The target is a dinitrogenase iron-molybdenum cofactor biosynthesis domain-containing protein from a Gammaproteobacteria bacterium, possibly just one domain of it: MHWHLVRISGLLIWVNDFLAPDGEYCHMTVLTINLDKSQSDAITCELGETVCAVDSLEDGCVLVEKEEFSKIVYGITADSPSLAEITNLVGLTLISTRIILIGEPGLLAERAGWCGLGVELLPNPTTDELVHGVEEKSITAIAQG

The starting design is a minibinder of 63 residues: SISSKKVIEILSKKIDKEEIKNLSKKEIRKKLFEILLEEDFSDDELIEALKIVNEIIREIEKQ

Modelled complex:
């Protein structure tokens, strides 16, 4: 195993430890935060992946510190999360972890700038949209652009 | 607004090189975000600063 030089000057962070490639260490587990039971079950049924479901961001953050998830799906409300709270969640994950916020279109529109953090916004998805979110969301974004 | 240069200056001043050597990739991003959360940024400035950090990390990973 070889340590790579971490360069702070110019913020060139090169951390490539012994397990840099994704494939061997990809996480198959999805975390859901504050989703309906039916939504979490749809993800389990359609994706064939293990789903860990929690009711609160606090419980979600505890799990993210202990485990690696490939995706996080978070049902937001007017009161949760704050910008600081979502920033903390994003910071606890790998850059490769997809964080998908679902909720009322108005709440997501107010938070459109949060795409700068790398989170994805998916307003009031159907079950199919929830399961296929990124592929359908990406296709829709390209067509609108 | 926040520039890449300013973000890099802030992080360079506050990062302890001895500490960072012992951190995993996940722990490094967490540390960078914690530093920026402590800055006196408006919400828009914070989002832009964090976006810059993520862009830098992605560029490094492409290599």
């Amino acid at each position: 195993m070889h340590w790579h030089l971490v360069r702070i000057s110019g913020l060139l962070i090169w951390v490539n430890d012994f397990l840099a490639p994704d494939g061997e260490y990809c996480h198959m587990t999805v975390l859901t935060i504050n989703l309906d039971k039916s939504q979490s079950d749809a993800i389990t049924c359609e994706l064939g992946e293990t789903v860990c479901a929690v009711d609160s961001l606090e419980d979600g953050c505890v799990l993210v510190e202990k485990e690696e998830f490939s995706k996080i799906v978070y049902g937001i409300t007017a009161d949760s999360p704050s910008l600081a709270e979502i920033t903390n969640l994003v910071g606890l994950t790998l850059i490769s972890t997809r964080i998908i916020l679902i909720g009322e279109p108005g709440l997501l529109a107010e938070r459109a700038g949060w795409c700068g953090l790398g989170v994805e916004l998916l307003p009031n998805p159907t079950t199919d949209e929830l399961v296929h979110g990124v592929e359908e969301k990406s296709i829709t974004a390209i067509a609108q652009g | 607004s926040i520039s890449s240069k300013k973000v890099i200056e802030i992080l360079s001043k506050k990062i302890d090189k001895e500490e960072i050597k012992n951190l995993s990739k996940k722990e490094i991003r967490k540390k960078l975000f914690e530093i920026l959360l402590e800055e006196d940024f408006s919400d828009d400035e914070l989002i832009e600063a964090l976006k810059i950090v993520n862009e830098i990390i992605r560029e490094i990973e492409k290599q």

The site is largely hydrophobic. The binder's helix 3 lies against the target from A84 to I95 and reaches toward the acidic E68, while its helix 4 covers target L83, I95 and the patch around G116 and L117. Every structure and binding outcome described here comes from a computer prediction, and none has been measured.

## Variant 1

What happens when the starting design takes K17M in helix 2, L32I in helix 3 and I47N in helix 4?

The calculation strongly disfavors this variant and cannot place it reliably on the target. Binder K17 and L32 have no consistent contacts to lose, whereas I47 rests against target L83, G113 and G116. A polar asparagine on that nonpolar patch is the likeliest problem, though the swaps are not tested separately.

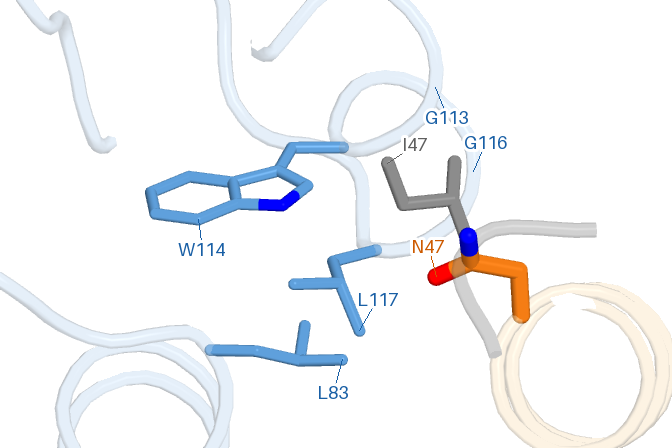
I47N beside target L83, G113 and G116, with the old side chain in gray, the new one in orange and target residues in blue. Only one of the repeated predictions is pictured each time, with dashes for its possible hydrogen bonds; the text follows the consensus of the predictions, so the two can differ.

## Variant 2

How do L37F in helix 3 and L46Q in helix 4 fare?

They are heavily disfavored relative to the start. Binder L37 sits against target A84 and T87, while F37 makes no lasting contact. Q46 still meets target L83, but brings a polar amide to a greasy neighbor. Either change could be responsible.

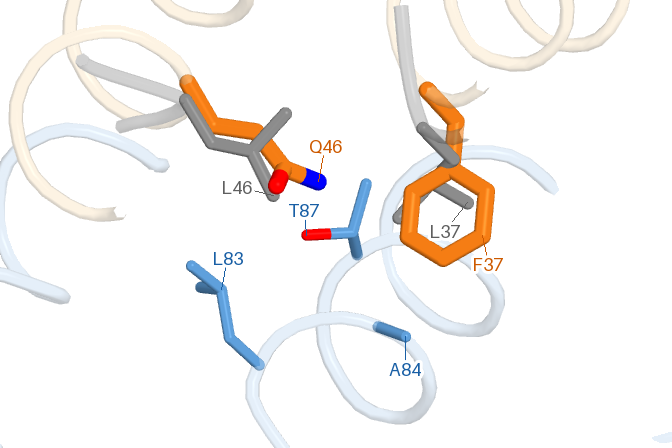
L37F and L46Q with target L83, A84 and T87.

## Variant 3

What comes of I60R and E61A, near the end of helix 4?

The pair is disfavored. Binder I60 leans on target I13; in the shifted pose, R60 lies against target N16 and hydrogen-bonds to it through the backbone. Position 61 stays marginal. Elsewhere, binder K26 gains a hydrogen bond to the target E67 backbone but loses its E68 salt bridge and its hold on L92, perhaps a poor exchange.

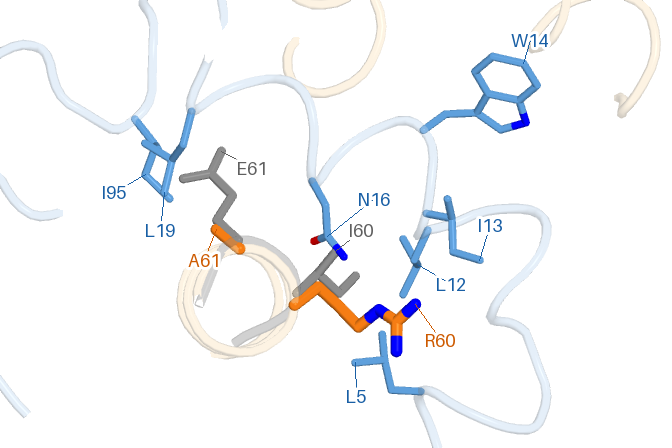
I60R and E61A with target I13, N16 and I95.

## Variant 4

And S12L in helix 1, together with N54K in helix 4?

This variant is strongly disfavored, and no dependable bound arrangement emerges. Binder S12 has no steady partner, but N54 touches target I95 and hydrogen-bonds to the backbone of L117. A long, charged lysine probably cannot reproduce the fit of that short amide, although S12L may contribute.

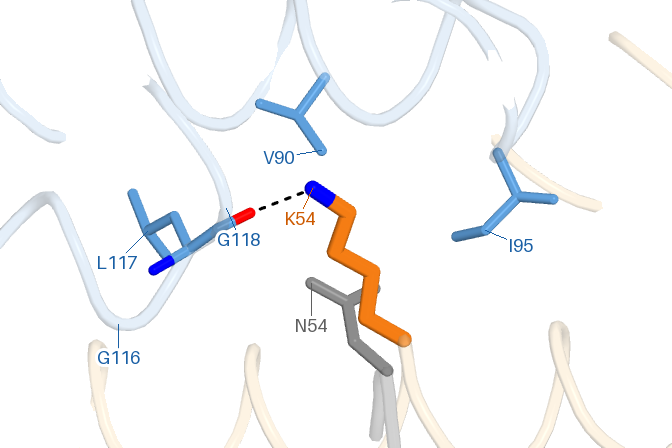
N54K among target V90, I95 and L117.

## Variant 5

What do L50A and I57R, both in helix 4, do to the design?

The calculation favors them, and this variant becomes the current lead. Binder L50 contacts target T87 and L117, while the small A50 only grazes L117. I57 just reaches target I95, whereas R57 lies against it and hydrogen-bonds to the T93 backbone. The binder also shifts, bringing its I20 onto target F18 and its K25 to target A20 and D22. The gain could come from either swap or from the repositioning.

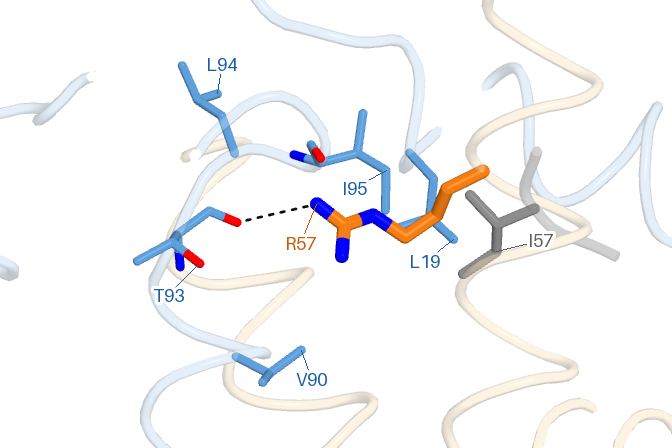
I57R with target T93, L94 and I95.

## Variant 6

How does the current lead respond to L37F in helix 3 and L46Y in helix 4?

The result is disfavored by a wide margin. Binder L37 spans target A84, T87 and N88, but F37 keeps only A84. Y46 retains the leucine's contacts with target L83 and T87 as the pose moves. Both variants carrying L37F fare badly, suggesting that a rigid ring fits poorly here, but both also alter position 46.

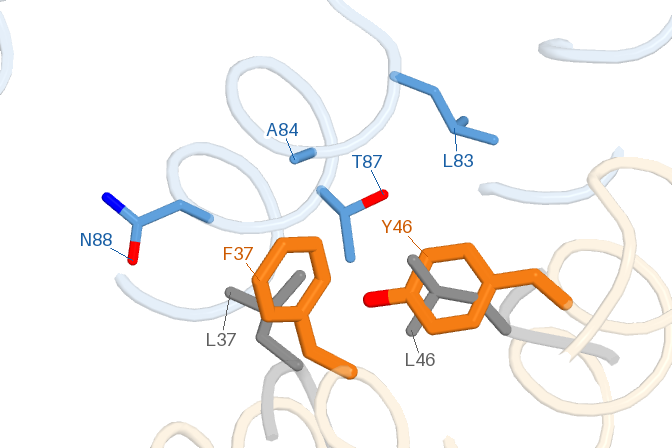
L37F and L46Y with target L83, A84, T87 and N88.

## Variant 7

What about E9L in helix 1, K25E in helix 3 and I47L in helix 4?

The calculation is about indifferent, so the lead stands. Binder position 9 stays out of the interface. E25 gives up the lysine's salt bridge to target D22 and hydrogen bond to the A20 backbone, and merely brushes L94. L47 keeps target L83 and trades G116 for G113, W114 and L117. The added nonpolar contact may offset the losses, or neither may matter much.

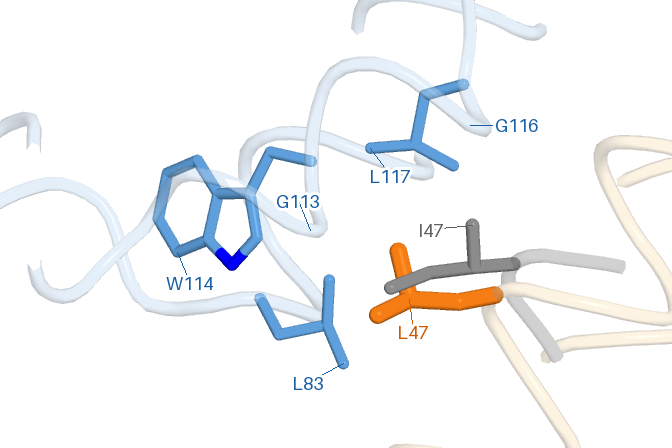
I47L with target L83, G113, W114 and L117.

## Variant 8

What follows from K30E and F33E in helix 3, with I60L in helix 4?

They are strongly disfavored, leaving the binder without a trustworthy position. In the lead, binder K30 forms a salt bridge with target E65, and F33 covers target T87, V90 and G91. Glutamates would plausibly repel E65 and bury a charge where the ring lies. I60L, facing target L12, V15 and N16, is chemically milder, but its share is unknown.

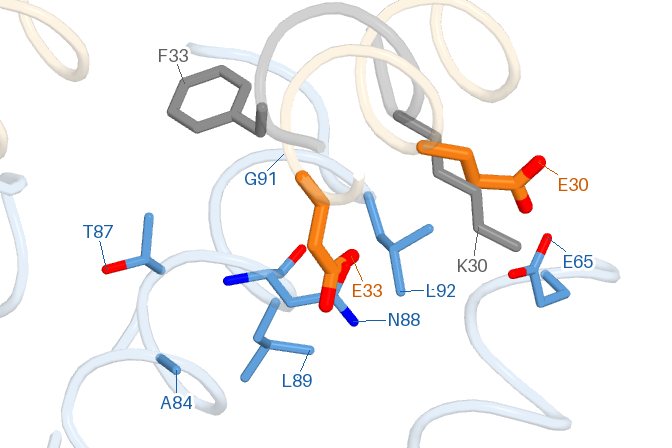
F33E and K30E, with the variant laid onto the earlier design's pose, near target E65, T87, G91 and L92.

## Variant 9

Where do R29L in helix 3 and I47L in helix 4 leave the design?

It is neither favored nor disfavored, and the swaps are not kept. Binder R29 makes a salt bridge with target E68 and a hydrogen bond to the T93 backbone; L29 can make neither and only skims G91 and L94. L47 again spreads over target L83, G113, W114 and L117 in a shifted pose. The arginine's polar contacts appear dispensable, at least alongside I47L.

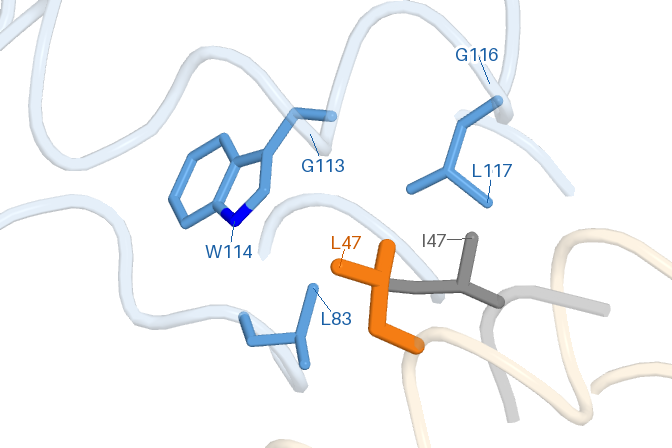
I47L against target L83, W114, G116 and L117.

## Variant 10

How do K17R in helix 2, K25R in helix 3 and I47F in helix 4 compare with the lead?

The calculation disfavors them sharply. Binder position 17 hardly reaches target W14 with either side chain. R25 keeps the positive charge, yet leaves target A20 and D22 for F18. F47 adds target G113 and W114 to the isoleucine's L83 and G116. The ring may be too bulky, but the contacts alone do not explain so large a drop.

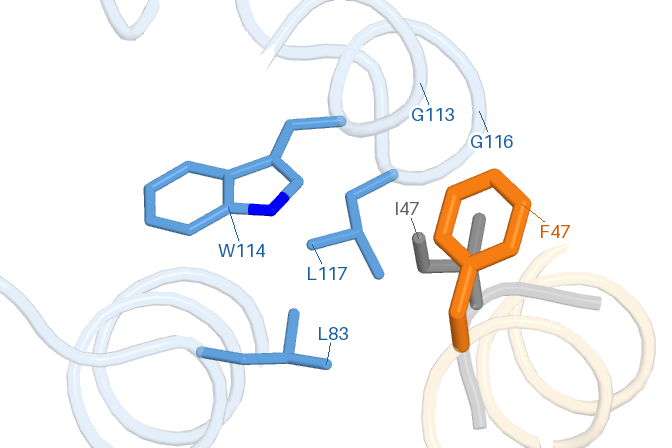
I47F with target L83, G113, W114 and G116.

## Variant 11

What is the effect of K25A in helix 3 and I56W in helix 4?

This pair is favored and joins L50A and I57R in a new lead. A25 abandons the lysine's links to target A20 and D22. Binder I56 touches target L11 and L12, while W56 touches just L12. The pose changes, with binder I8 meeting target S9 and binder R29 hydrogen-bonding to the target V90 backbone in place of its E68 salt bridge. A better overall seating may outweigh the lost charge pairs.

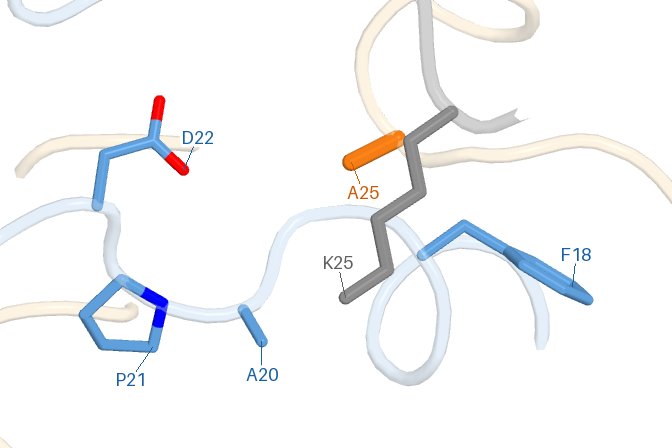
K25A near target F18, A20 and D22.

## Variant 12

What if helix 4 now takes W56I and R57K?

The outcome is roughly level, and the lead is unchanged. I56 contacts target L12 as the tryptophan does, while K57 loses the arginine's contacts with target A20 and I95. Neither the large ring nor the arginine seems essential in this setting.

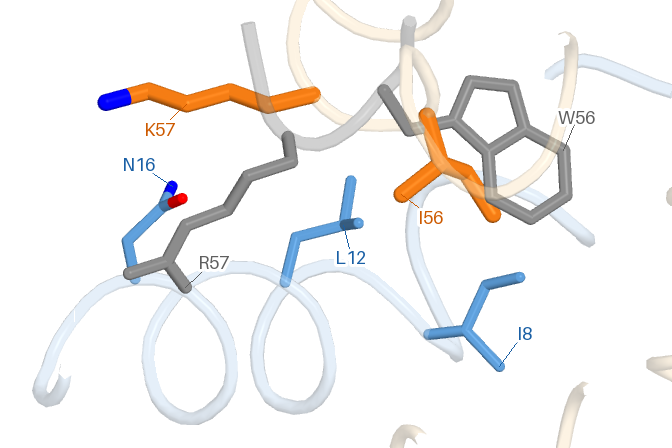
R57K and W56I, with the old binder laid onto the new pose, near target I8, L12 and N16.

## Variant 13

How does the calculation treat R57A and K62Y, also in helix 4?

It shows no real preference, so neither swap is carried forward. A57 lets go of target A20 but still meets I95, which binder R58 now contacts too. Position 62 has no stable partner before or after. A small nonpolar side chain appears to be enough at position 57.

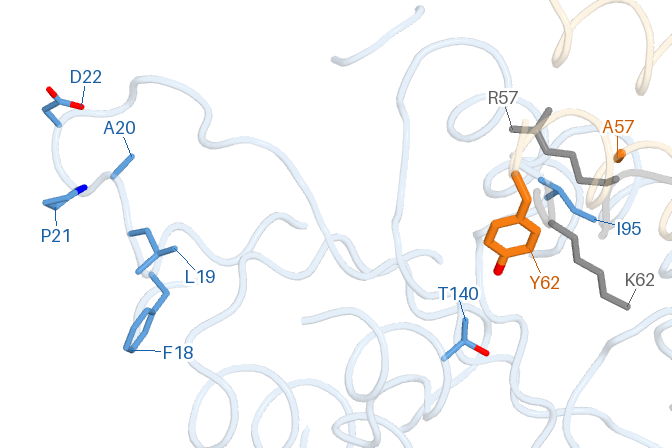
R57A and K62Y with target A20 and I95.

## Variant 14

What results from L11K in helix 1, with I47L and K51R in helix 4?

The combination is disfavored. Binder position 11 stays off the target, position 51 only grazes target G116, and L47 makes its familiar contacts with L83, G113, W114 and L117. As the pose moves, binder K26 loses hydrogen bonds to the target backbone at V64 and E67. Since I47L is tolerated in two earlier variants, its companions are likelier causes; L11K might disturb the binder's own core.

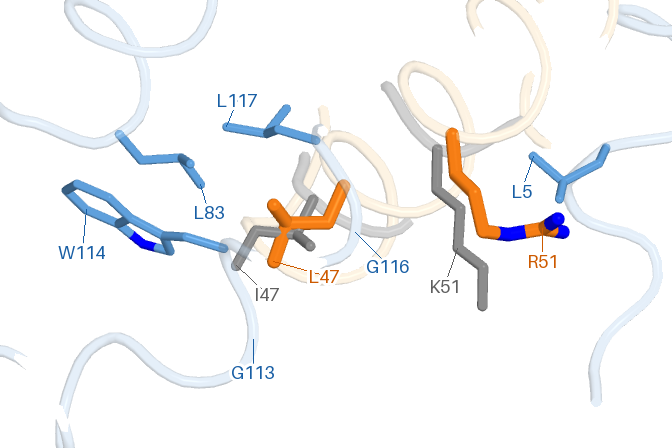
I47L and K51R with target L83, W114, G116 and L117.

## Variant 15

What happens with S12D in helix 1, A25L in helix 3 and R57I in helix 4?

The calculation favors this set, making it the current lead. D12 sits at the fringe near target R7 and I8, where the serine skims S9 and L11. L25 just reaches target N16 and L19, which the alanine does not. I57, the original residue, drops target A20 and keeps a hydrophobic contact with I95. Binder R29 also settles against target V90 and hydrogen-bonds to the L94 backbone, so the benefit may be partly indirect.

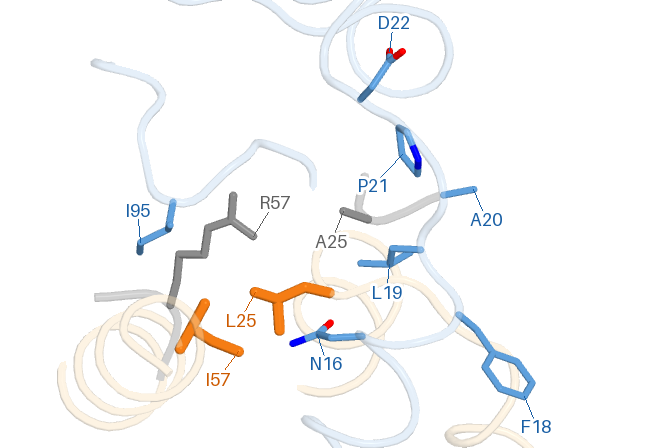
R57I and A25L with target N16, L19, A20 and I95.

## Variant 16

How do L25F in helix 3 and I47Q in helix 4 turn out?

They are disfavored and are not kept. F25 stays peripheral, brushing target L19. Binder I47 contacts target L83, W114, G116 and L117, whereas Q47 retains only L83. As with asparagine, a polar amide seems a poor match for this patch.

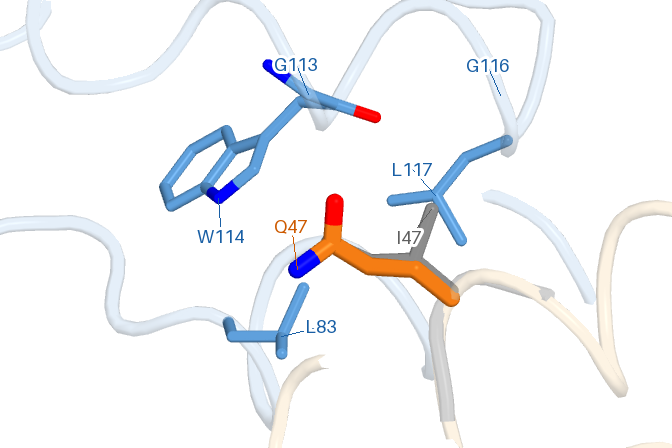
I47Q with target L83, W114, G116 and L117.

## The overall best

Variant 15 is the best design, strongly favored over the start and with a confidently predicted interface. Its net swaps are S12D, K25L, L50A and I56W.

Its sequence is: SISSKKVIEILDKKIDKEEIKNLSLKEIRKKLFEILLEEDFSDDELIEAAKIVNEWIREIEKQ

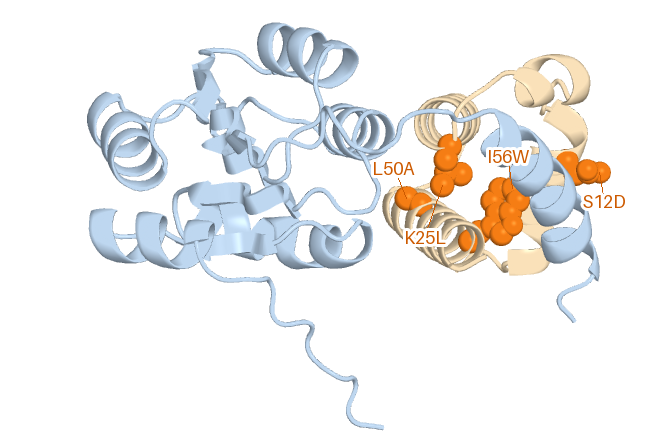
The whole final complex, with the target in pale blue, the binder in pale orange and side chains that differ from the start as orange spheres.

## What does this target want from a binder?

The predictions favor a hydrophobic face on binder helices 3 and 4. F33 covers target T87, V90 and G91, and leucines at 37 and 46 meet target L83, A84, T87 and N88. Position 47 suits isoleucine or leucine, lying among target L83, W114 and L117.

Polar contacts border this face, many of them to the target's backbone: binder K26 to V64, R29 to V90, T93 and L94, and N54 to L117. Binder K30 pairs with target E65. There is more freedom at binder positions 25, 29, 56 and 57, and the best design combines nonpolar residues at 25, 56 and 57 with a small alanine at 50.

The calculation disfavors variants with polar amides or phenylalanine at 47, phenylalanine at 37 alongside a change at 46, glutamates at 30 and 33, or lysine at 54. Each of these comes with other swaps, so the individual rules are inferences. Overall, the predictions favor preserving the size and chemistry of the central side chains while varying those around them.